The binder covers a patch of UPF0102 protein EEL33_02440, from Bacteroidales, where a helix lies beside several strands and their loops. Small hydrophobic side chains share this surface with charged ones. The binder is a 121-residue nanobody, numbered sequentially along the chain rather than by an antibody scheme. Every structure and effect on binding below comes from computation, not experiment.

Target sequence: MIKYFAMSRDTKERDRAFGIFAEDKAVEYYISQGYAIRERNWRFHHIEIDIIAQTGNVVVFVEVKGRSGRDMAAVDAVTVSKMKNMTRGADAYLKRLNGDYEYRYDIFALTGDFDDYEVEVFEDAFVSPLLR

Starting binder: QVQLQESGGGLEQPGGSLRLSCATSGVTFDINSMGWYRQAPGKQRELVATFFRDGKKYYADFVEGRFTISRDNAKNTVYLQMNGLRPEDTAVYYCHAQVFDESLGQYVDYWGQGTQVTVSS

Predicted starting complex, target first:
Amino acid sequence: MIKYFAMSRDTKERDRAFGIFAEDKAVEYYISQGYAIRERNWRFHHIEIDIIAQTGNVVVFVEVKGRSGRDMAAVDAVTVSKMKNMTRGADAYLKRLNGDYEYRYDIFALTGDFDDYEVEVFEDAFVSPLLR
Amino acid sequence: QVQLQESGGGLEQPGGSLRLSCATSGVTFDINSMGWYRQAPGKQRELVATFFRDGKKYYADFVEGRFTISRDNAKNTVYLQMNGLRPEDTAVYYCHAQVFDESLGQYVDYWGQGTQVTVSS
């Protein structure tokens, strides 16, 4: 907590610090719900997945959206391009695992300020646009 | 085969300090995370703090900077330094570890036996 406030002295540093804060809160959320955190900021080619979590045989691919300031609009819809990239990354990740896994996509949205924020979690927020 | 052994609980006064220790044995896999949960009478078990293998730490909001999790790599031991104790911190504190089991393709949770922390009112 104190670390984040000390890091946010100008707008660019504040925005970066708030993004880190939102990711940390997302990790705390999934741990509190009994998930293991498999990966954070996982990269495969040009694809980035913020959090990969697991409970039982279910692997969850999480997009973290952090919005700071007074203009706290509703969480923007995840674009088709972002969904396709997440789906490609998830497919690559799952193919490297031994066994059959169920999977889903979640959005973890955090809006507000470091000391006064709201969280919305959208479980199973979209289905893969790349059907097989 | 994985065993977690807690120590360091006890009775304290408000504002006092305790240091919990959790030693691991029987580990043949990489430990993904280790940490502490607590369970007060009539409540569900709740996360207190966790330490990931990449060095990142997470604390529940109620900790409010009073507790610090740390690890001694040489001893395979995780500590919880508890300062500014309050009566509402009274609970059984459990060491917890998550280890990936390759044969199951799943993370397996391991729990210690628990150590009682009591803060007098």
């Amino acid at each position: 907590m104190i670390k984040y406030f000390a890091m946010s002295r100008d707008t660019k540093e504040r925005d970066r610090a708030f993004g880190i804060f939102a990711e940390d809160k997302a990790v705390e959320y999934y741990i509190s719900q009994g998930y293991a955190i498999r990966e954070r900021n996982w990269r495969f080619h040009h694809i980035e997945i913020d959090i990969i979590a697991q409970t039982g045989n279910v692997v969850v691919f999480v997009e973290v959206k952090g919005r700071s300031g007074r203009d706290m609009a509703a969480v923007d819809a995840v674009t088709v391009s972002k969904m396709k990239n997440m789906t490609r990354g998830a497919d690559a990740y799952l193919k490297r695992l031994n066994g059959d896994y169920e999977y889903r996509y979640d959005i973890f949205a955090l809006t507000g300020d470091f000391d006064d924020y709201e969280v919305e979690v959208f479980e199973d927020a979209f289905v893969s646009p790349l059907l097989r | 085969q994985v065993q977690l052994q807690e120590s360091g609980g006890g009775l304290e006064q408000p504002g006092g300090s305790l240091r919990l220790s959790c030693a691991t044995s029987g580990v043949t896999f990489d430990i993904n995370s280790m940490g502490w949960y607590r369970q007060a009478p009539g409540k569900q078990r709740e996360l207190v703090a966790t330490f990931f293998r990449d060095g990142k730490k997470y604390y529940a909001d109620f900790v409010e900077g009073r507790f610090t999790i740390s690890r001694d790599n040489a001893k395979n031991t995780v500590y919880l330094q508890m300062n500014g104790l309050r009566p509402e911190d009274t609970a059984v504190y459990y060491c917890h570890a998550q280890v990936f089991d390759e044969s199951l393709g799943q993370y397996v949770d391991y729990w210690g036996q628990g150590t009682q922390v009591t803060v007098s009112s």

At the start, binder L47, F52 and Y58 together cover target V27, I31 and I37, and binder N32 hydrogen-bonds to the backbone of target I37. Binder D54, K56 and D61 form salt bridges with target R40, D24 and K25, respectively. CDR3 lies against target A36, R38, Q54, G56 and Y101. Each mutant is made from, and compared with, the best design so far, called the template.

Q: With N32D+S33T+F52Y+Q98E, is the binder predicted to become less sticky toward the target?

A: Yes, much less sticky, so the starting design remains the template. Binder N32 bonds to the target backbone, F52 covers hydrophobic side chains and Q98 rests on target A36, while S33 has no steady partner. The mutant cannot be placed reliably. Two new carboxylates near a largely nonpolar patch may be costly, but no single change can be blamed.

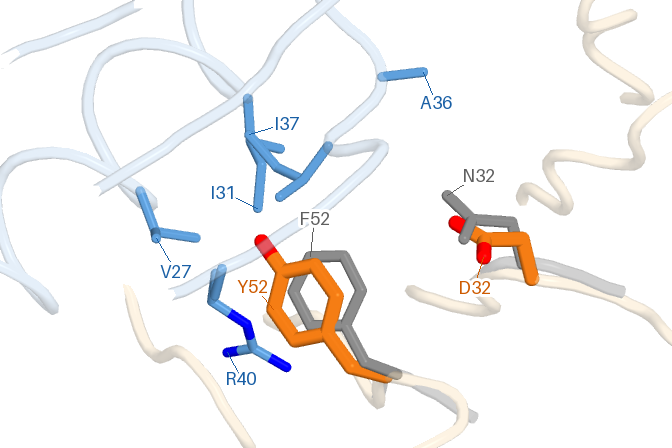
F52Y and N32D laid onto the template's pose near target V27, I31 and I37, with old side chains gray, new ones orange and target residues blue. Dashes in these pictures mark polar contacts in a single prediction; the discussion ignores those that don't recur across predictions.

Q: Does N32V+Q98Y raise, lower or preserve predicted binding?

A: It lowers it sharply, and no dependable pose emerges. Valine's side chain cannot make the hydrogen bond from binder N32 to target I37, and tyrosine may be too bulky where binder Q98 meets target A36. Either could account for the loss.

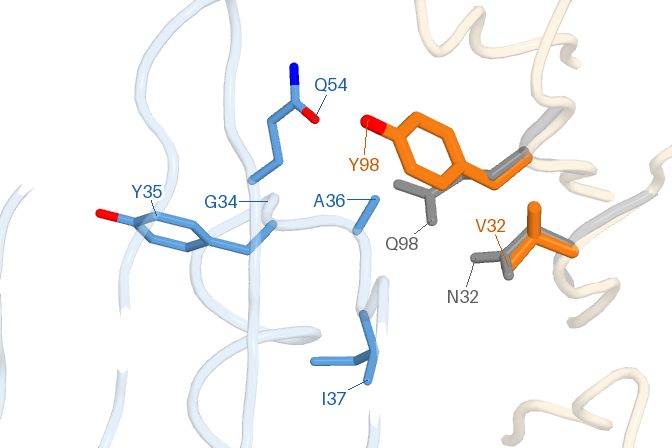
Q98Y and N32V laid onto the template's pose near target Y35, A36 and I37.

Q: Does N32M+Q98M+F100D+G105M make the modelled association less stable?

A: Yes, it becomes less stable. Besides positions 32 and 98, this alters binder F100, which grazes target R38 and Y101, and binder G105, whose backbone bonds to target Q54 and Y101. The mutant's placement is uncertain, so its contacts cannot explain the drop.

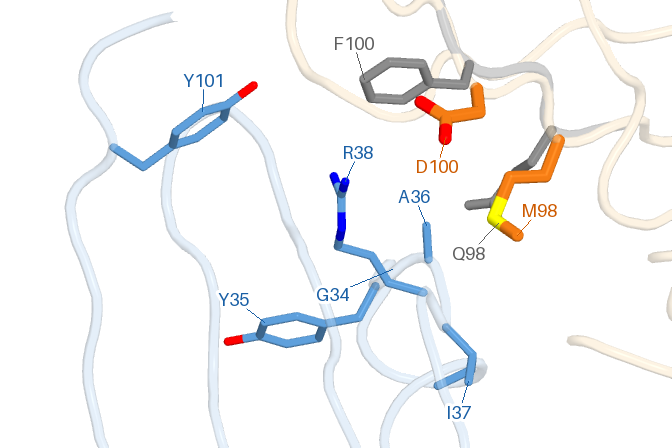
Q98M and F100D laid onto the template's pose near target A36, R38 and Y101.

Q: After Y59W+Y107F, is this expected to be a worse binder than the template?

A: No, it is expected to bind better, and it becomes the template. Binder W59 only brushes target E28, as the tyrosine does. Binder F107 keeps the packing on target A36, R38 and Q54, while binder F52 loses its contact with target V27. Removing a hydroxyl at 107 may make the ring easier to bury, but the contacts do not explain the gain, and neither change is tested alone.

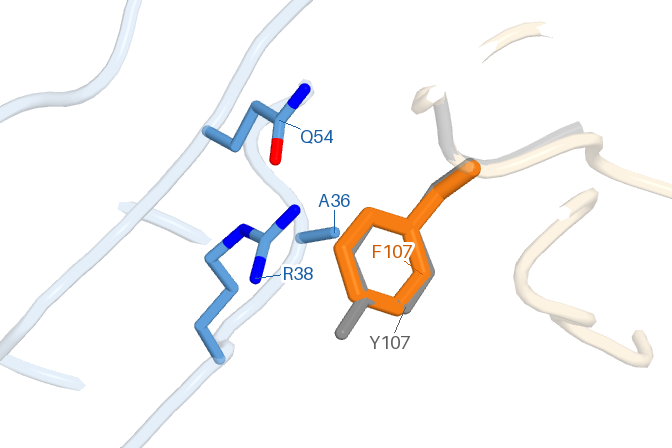
Y107F beside target A36, R38 and Q54.

Q: Does F52L+D54W+Y58N+F107P make this a better binder in the prediction?

A: No, a far worse one, with no trustworthy pose. Three binder rings go at once: F52 from target I31 and I37, Y58 from the target helix, and F107 from the target strands. Tryptophan also adds bulk at binder D54, which now only skims target R40. Lost packing is a plausible cause.

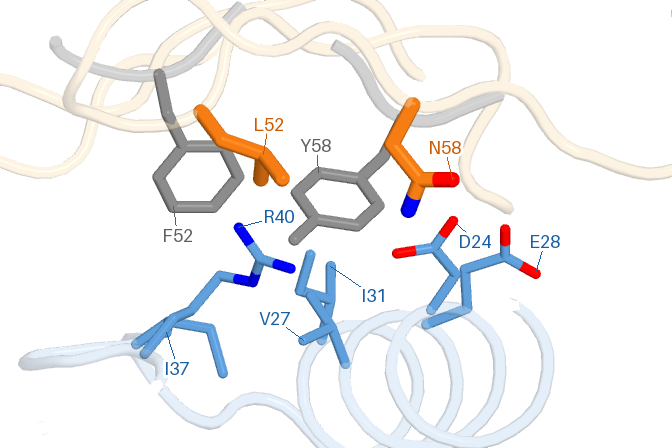
Y58N and F52L laid onto the template's pose near target D24, V27, I31 and I37.

Q: Going by the prediction, should N32F+W59N+Q98T+F107W be avoided?

A: Yes, computed binding drops steeply. The binder gives up the hydrogen-bonding amide of N32, shortens Q98 and enlarges F107, the last two both neighbors of target A36. Binder W59 has little contact to lose. Without a reliable pose, the cause stays open.

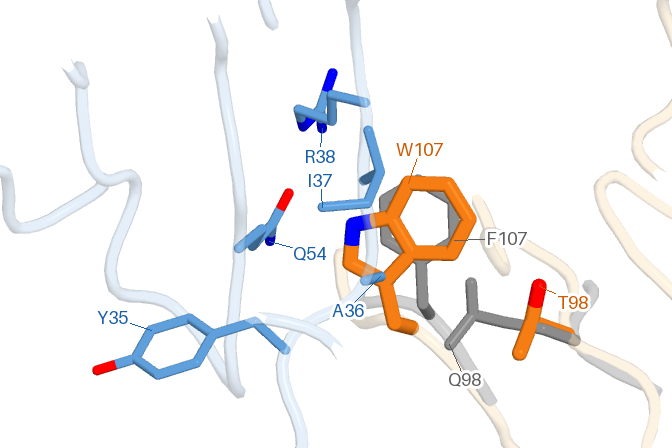
F107W and Q98T laid onto the template's pose near target A36, R38 and Q54.

Q: With N32Y+S33L+W59Y+Q98E, does the modelled binder become less sticky?

A: Yes, far less sticky, and its position on the target is unresolved. W59Y restores the original residue, and binder S33 makes no lasting contact. Suspicion therefore falls on replacing the N32 amide with a large ring and on putting a charge against target A36, though neither is isolated.

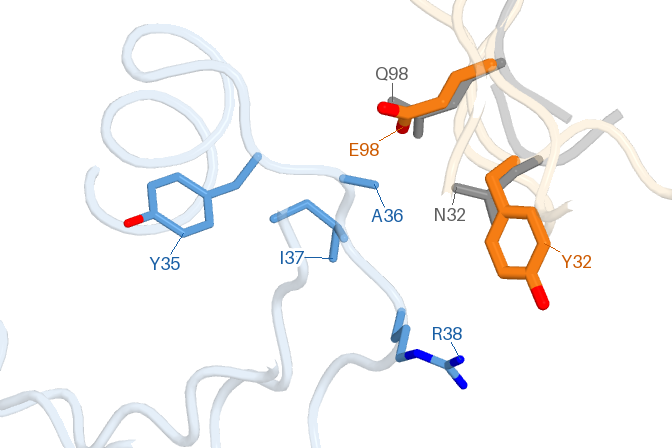
Q98E and N32Y laid onto the template's pose near target A36, I37 and R38.

Q: Is F100W predicted to raise, lower or preserve binding?

A: It is predicted to lower it. Both the old and new rings make only glancing contact with target R38, Q54 and Y101. The larger ring gains no packing, and the contacts do not show why it does worse.

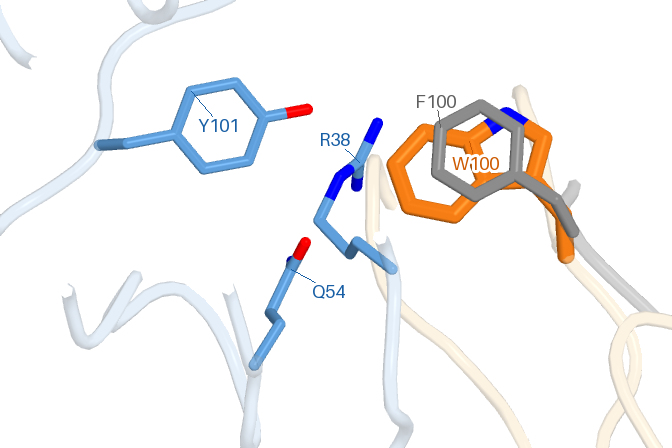
F100W beside target R38, Q54 and Y101.

Q: Does F107L make the computed association less stable?

A: Yes, far less stable. Binder F107 lies against target A36, R38 and Q54, and with leucine there the binder has no convincing pose. This single change suggests that hydrophobicity is not enough. A flat ring probably fits against the alanine, arginine and glutamine in a way that a smaller, branched side chain cannot.

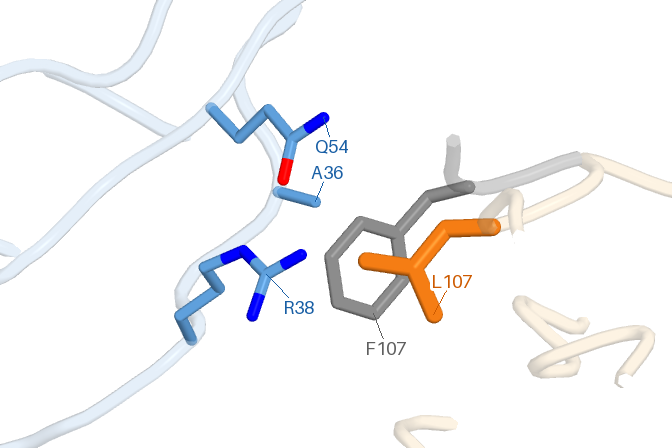
F107L laid onto the template's pose near target A36, R38 and Q54.

Q: After T50V+D54E+Y58G+F100W, is the binder predicted to be worse than the template?

A: Yes, much worse, and it sits differently. Binder position 58 leaves target D24, V27 and E28 and merely grazes target N98, G99 and Y101. Binder position 50 trades a light touch on target I31 for one on target Y101, while binder E54 and W100 find no steady partners. Removing the Y58 ring may release the binder from the helix, although F100W is already unfavorable alone.

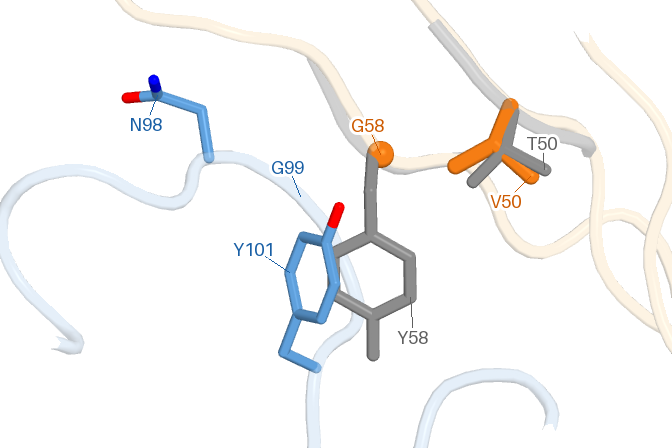
Y58G and T50V near target N98, G99 and Y101, with the template laid onto the mutant's pose.

Q: Is N32G+Y58R+Q106Y+F107W expected to make a better binder?

A: No, a much worse one. All four binder positions touch the target in the template, with Q106 resting on target G56. Arginine might seem suited to acidic target D24 and E28, but any benefit is invisible in this combination, which yields no reliable pose.

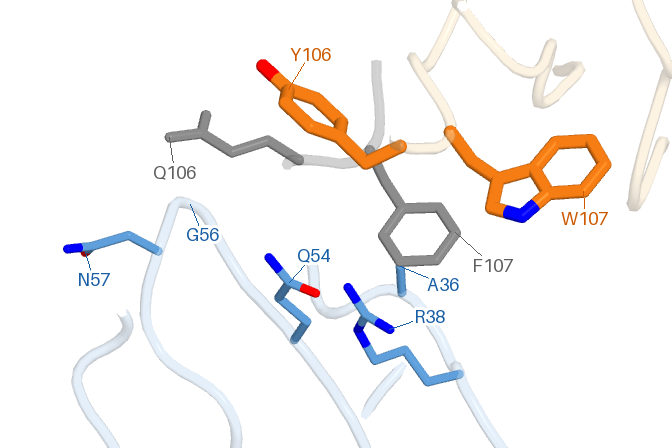
F107W and Q106Y laid onto the template's pose near target R38, Q54 and G56.

Q: On computed binding, should T50P+F52Y+F100W+F107L be avoided?

A: Yes, it falls a long way, and the pose is uncertain. F100W and F107L each do harm alone and may suffice here. That obscures the effects of proline at binder T50, which skims target I31, and of a hydroxyl on binder F52, which covers target I31 and I37.

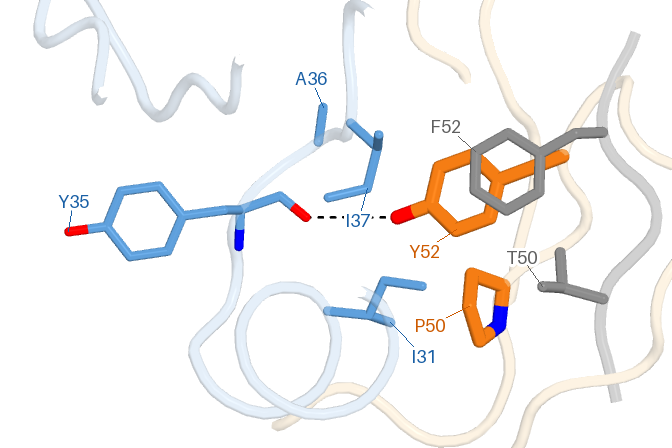
F52Y and T50P beside target I31, Y35, A36 and I37.

Q: With G105S, is the binder expected to become less sticky?

A: No, about equally sticky, and the template keeps glycine. Serine retains the backbone hydrogen bond to target Q54, exchanges the one to target Y101 for packing, and adds a bond to the backbone of target N98. The gains and the loss appear to balance.

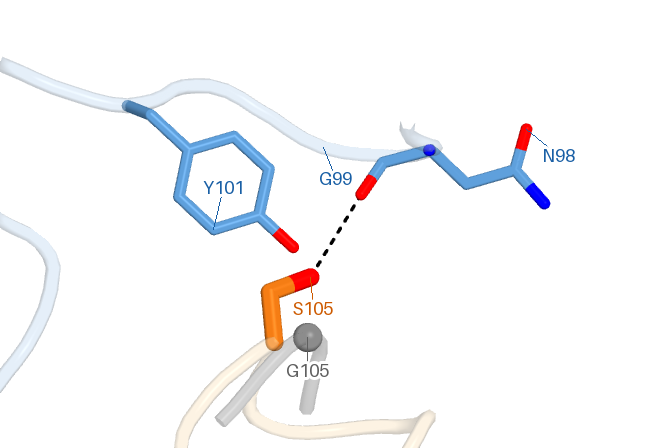
G105S beside target N98, G99 and Y101.

Q: Does D54P+Y58Q+G105N+F107G raise, lower or preserve modelled binding?

A: It lowers it greatly, leaving no credible pose. The binder loses the Y58 ring from the target helix and the F107 ring from the target strands, along with the D54 charge near target R40. Stripping both packing sites probably matters most, though proline may also distort CDR2.

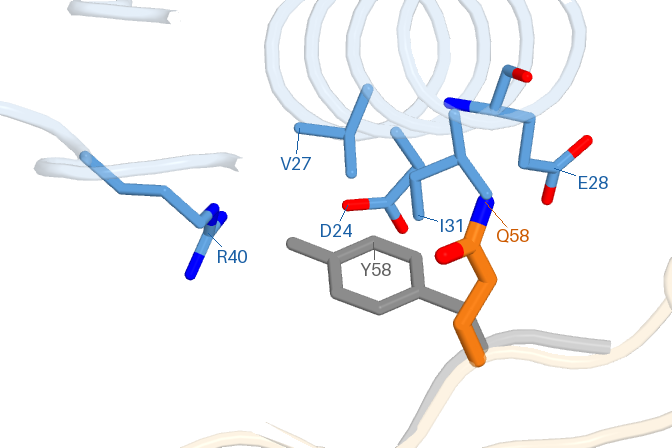
Y58Q laid onto the template's pose near target D24, V27 and E28.

Q: Does K56Q make the predicted association less stable?

A: No, it becomes more stable, and this mutant is the new template. Binder K56 forms a salt bridge with target D24 but also sits close to positively charged target R40. Glutamine keeps the packing on that arginine with neither charge interaction, and binder F52 regains contact with target V27. In this setting, the relieved repulsion and recovered packing seem to outweigh the lost bridge.

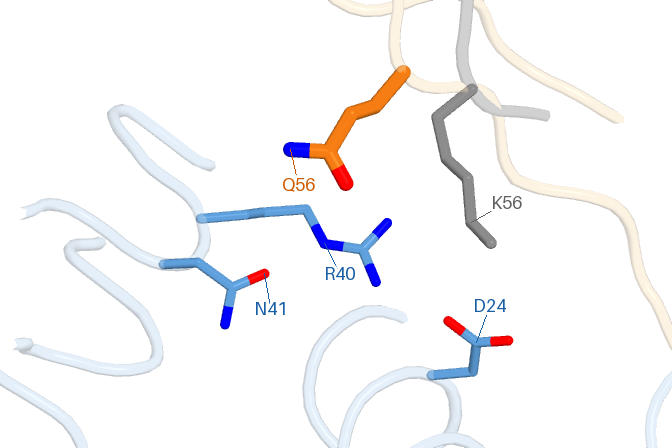
K56Q beside target D24, R40 and N41.

Q: After Y58I+F107L, is computed binding worse than the template's?

A: Yes, far worse. Binder Y58 lies against target D24 and E28 and hydrogen-bonds to the latter, which isoleucine's side chain cannot do. The mutant cannot be positioned with confidence, but the same is true of F107L alone, so the cost of Y58I is unknown.

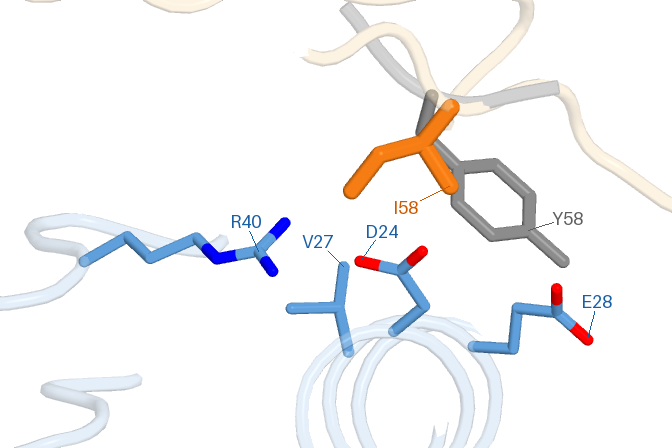
Y58I beside target D24, V27, E28 and R40.

Q: Is F29S+D30N+F52L+Q56K predicted to make this a better binder?

A: Yes, it is, and all four changes enter the template. Binder positions 29 and 30 have no steady target contact before or after. Binder L52 keeps target I37 but gives up target V27 and I31, which binder Y58 and T50 pick up, respectively. Restored binder K56 again bridges to target D24 near target R40, and binder D54 now forms a salt bridge with that arginine, perhaps offsetting the repulsion. Binder R53 loses a hydrogen bond to the backbone of target R38 and a salt bridge with target E39. The smaller leucine may let its neighbors settle closer, but the credit belongs to the set.

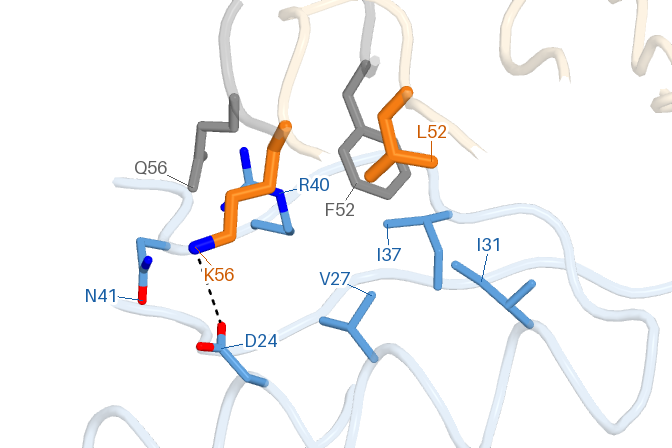
F52L and Q56K beside target D24, V27, I31, I37 and R40.

Q: Judging by predicted binding, should G105K be avoided?

A: Not necessarily; it is about neutral, and the template stays as it is. Lysine preserves the backbone hydrogen bonds to target Q54 and Y101 and adds packing on that tyrosine. Binder position 105 seems to work mainly through its backbone.

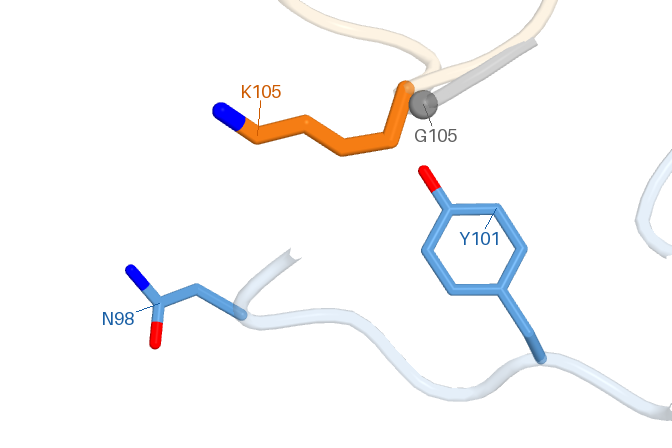
G105K beside target N98 and Y101.

The best design overall carries F29S+D30N+F52L+Y59W+Y107F and is predicted to bind far better than the start, with a confidently modelled interface.

Final binder: QVQLQESGGGLEQPGGSLRLSCATSGVTSNINSMGWYRQAPGKQRELVATFLRDGKKYWADFVEGRFTISRDNAKNTVYLQMNGLRPEDTAVYYCHAQVFDESLGQFVDYWGQGTQVTVSS

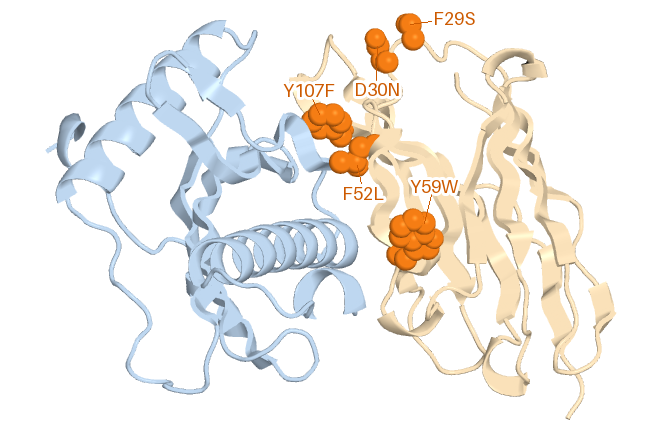
The whole final complex, with the target pale blue, the binder pale orange and side chains that differ from the start as orange spheres.

Against this target, the predictions favor two aromatic anchors on the binder: phenylalanine at 107 against target A36, R38 and Q54, and tyrosine at 58 along target D24, V27, E28 and I31. Only the first is supported by a single change. They also favor keeping binder N32 for its hydrogen bond to the target I37 backbone and binder Q98 over target A36. Every mutant replacing binder N32, Y58 or Q98 fares worse, though always alongside other changes.

Binder L47, T50 and L52 cover target I31 and I37 with modest side chains, and position 52 need not be aromatic. Among the charges, binder D54 pairs with target R40 and binder D61 with target K25. Binder position 56 depends on context: glutamine beats lysine in a direct comparison, yet the best design has lysine. Binder position 105 supplies backbone hydrogen bonds and accepts glycine, serine or lysine, while binder Q106 rests on target G56 and N57.

The predictions argue against leucine at binder 107, tryptophan at binder 100, and replacing several of the anchoring side chains at once.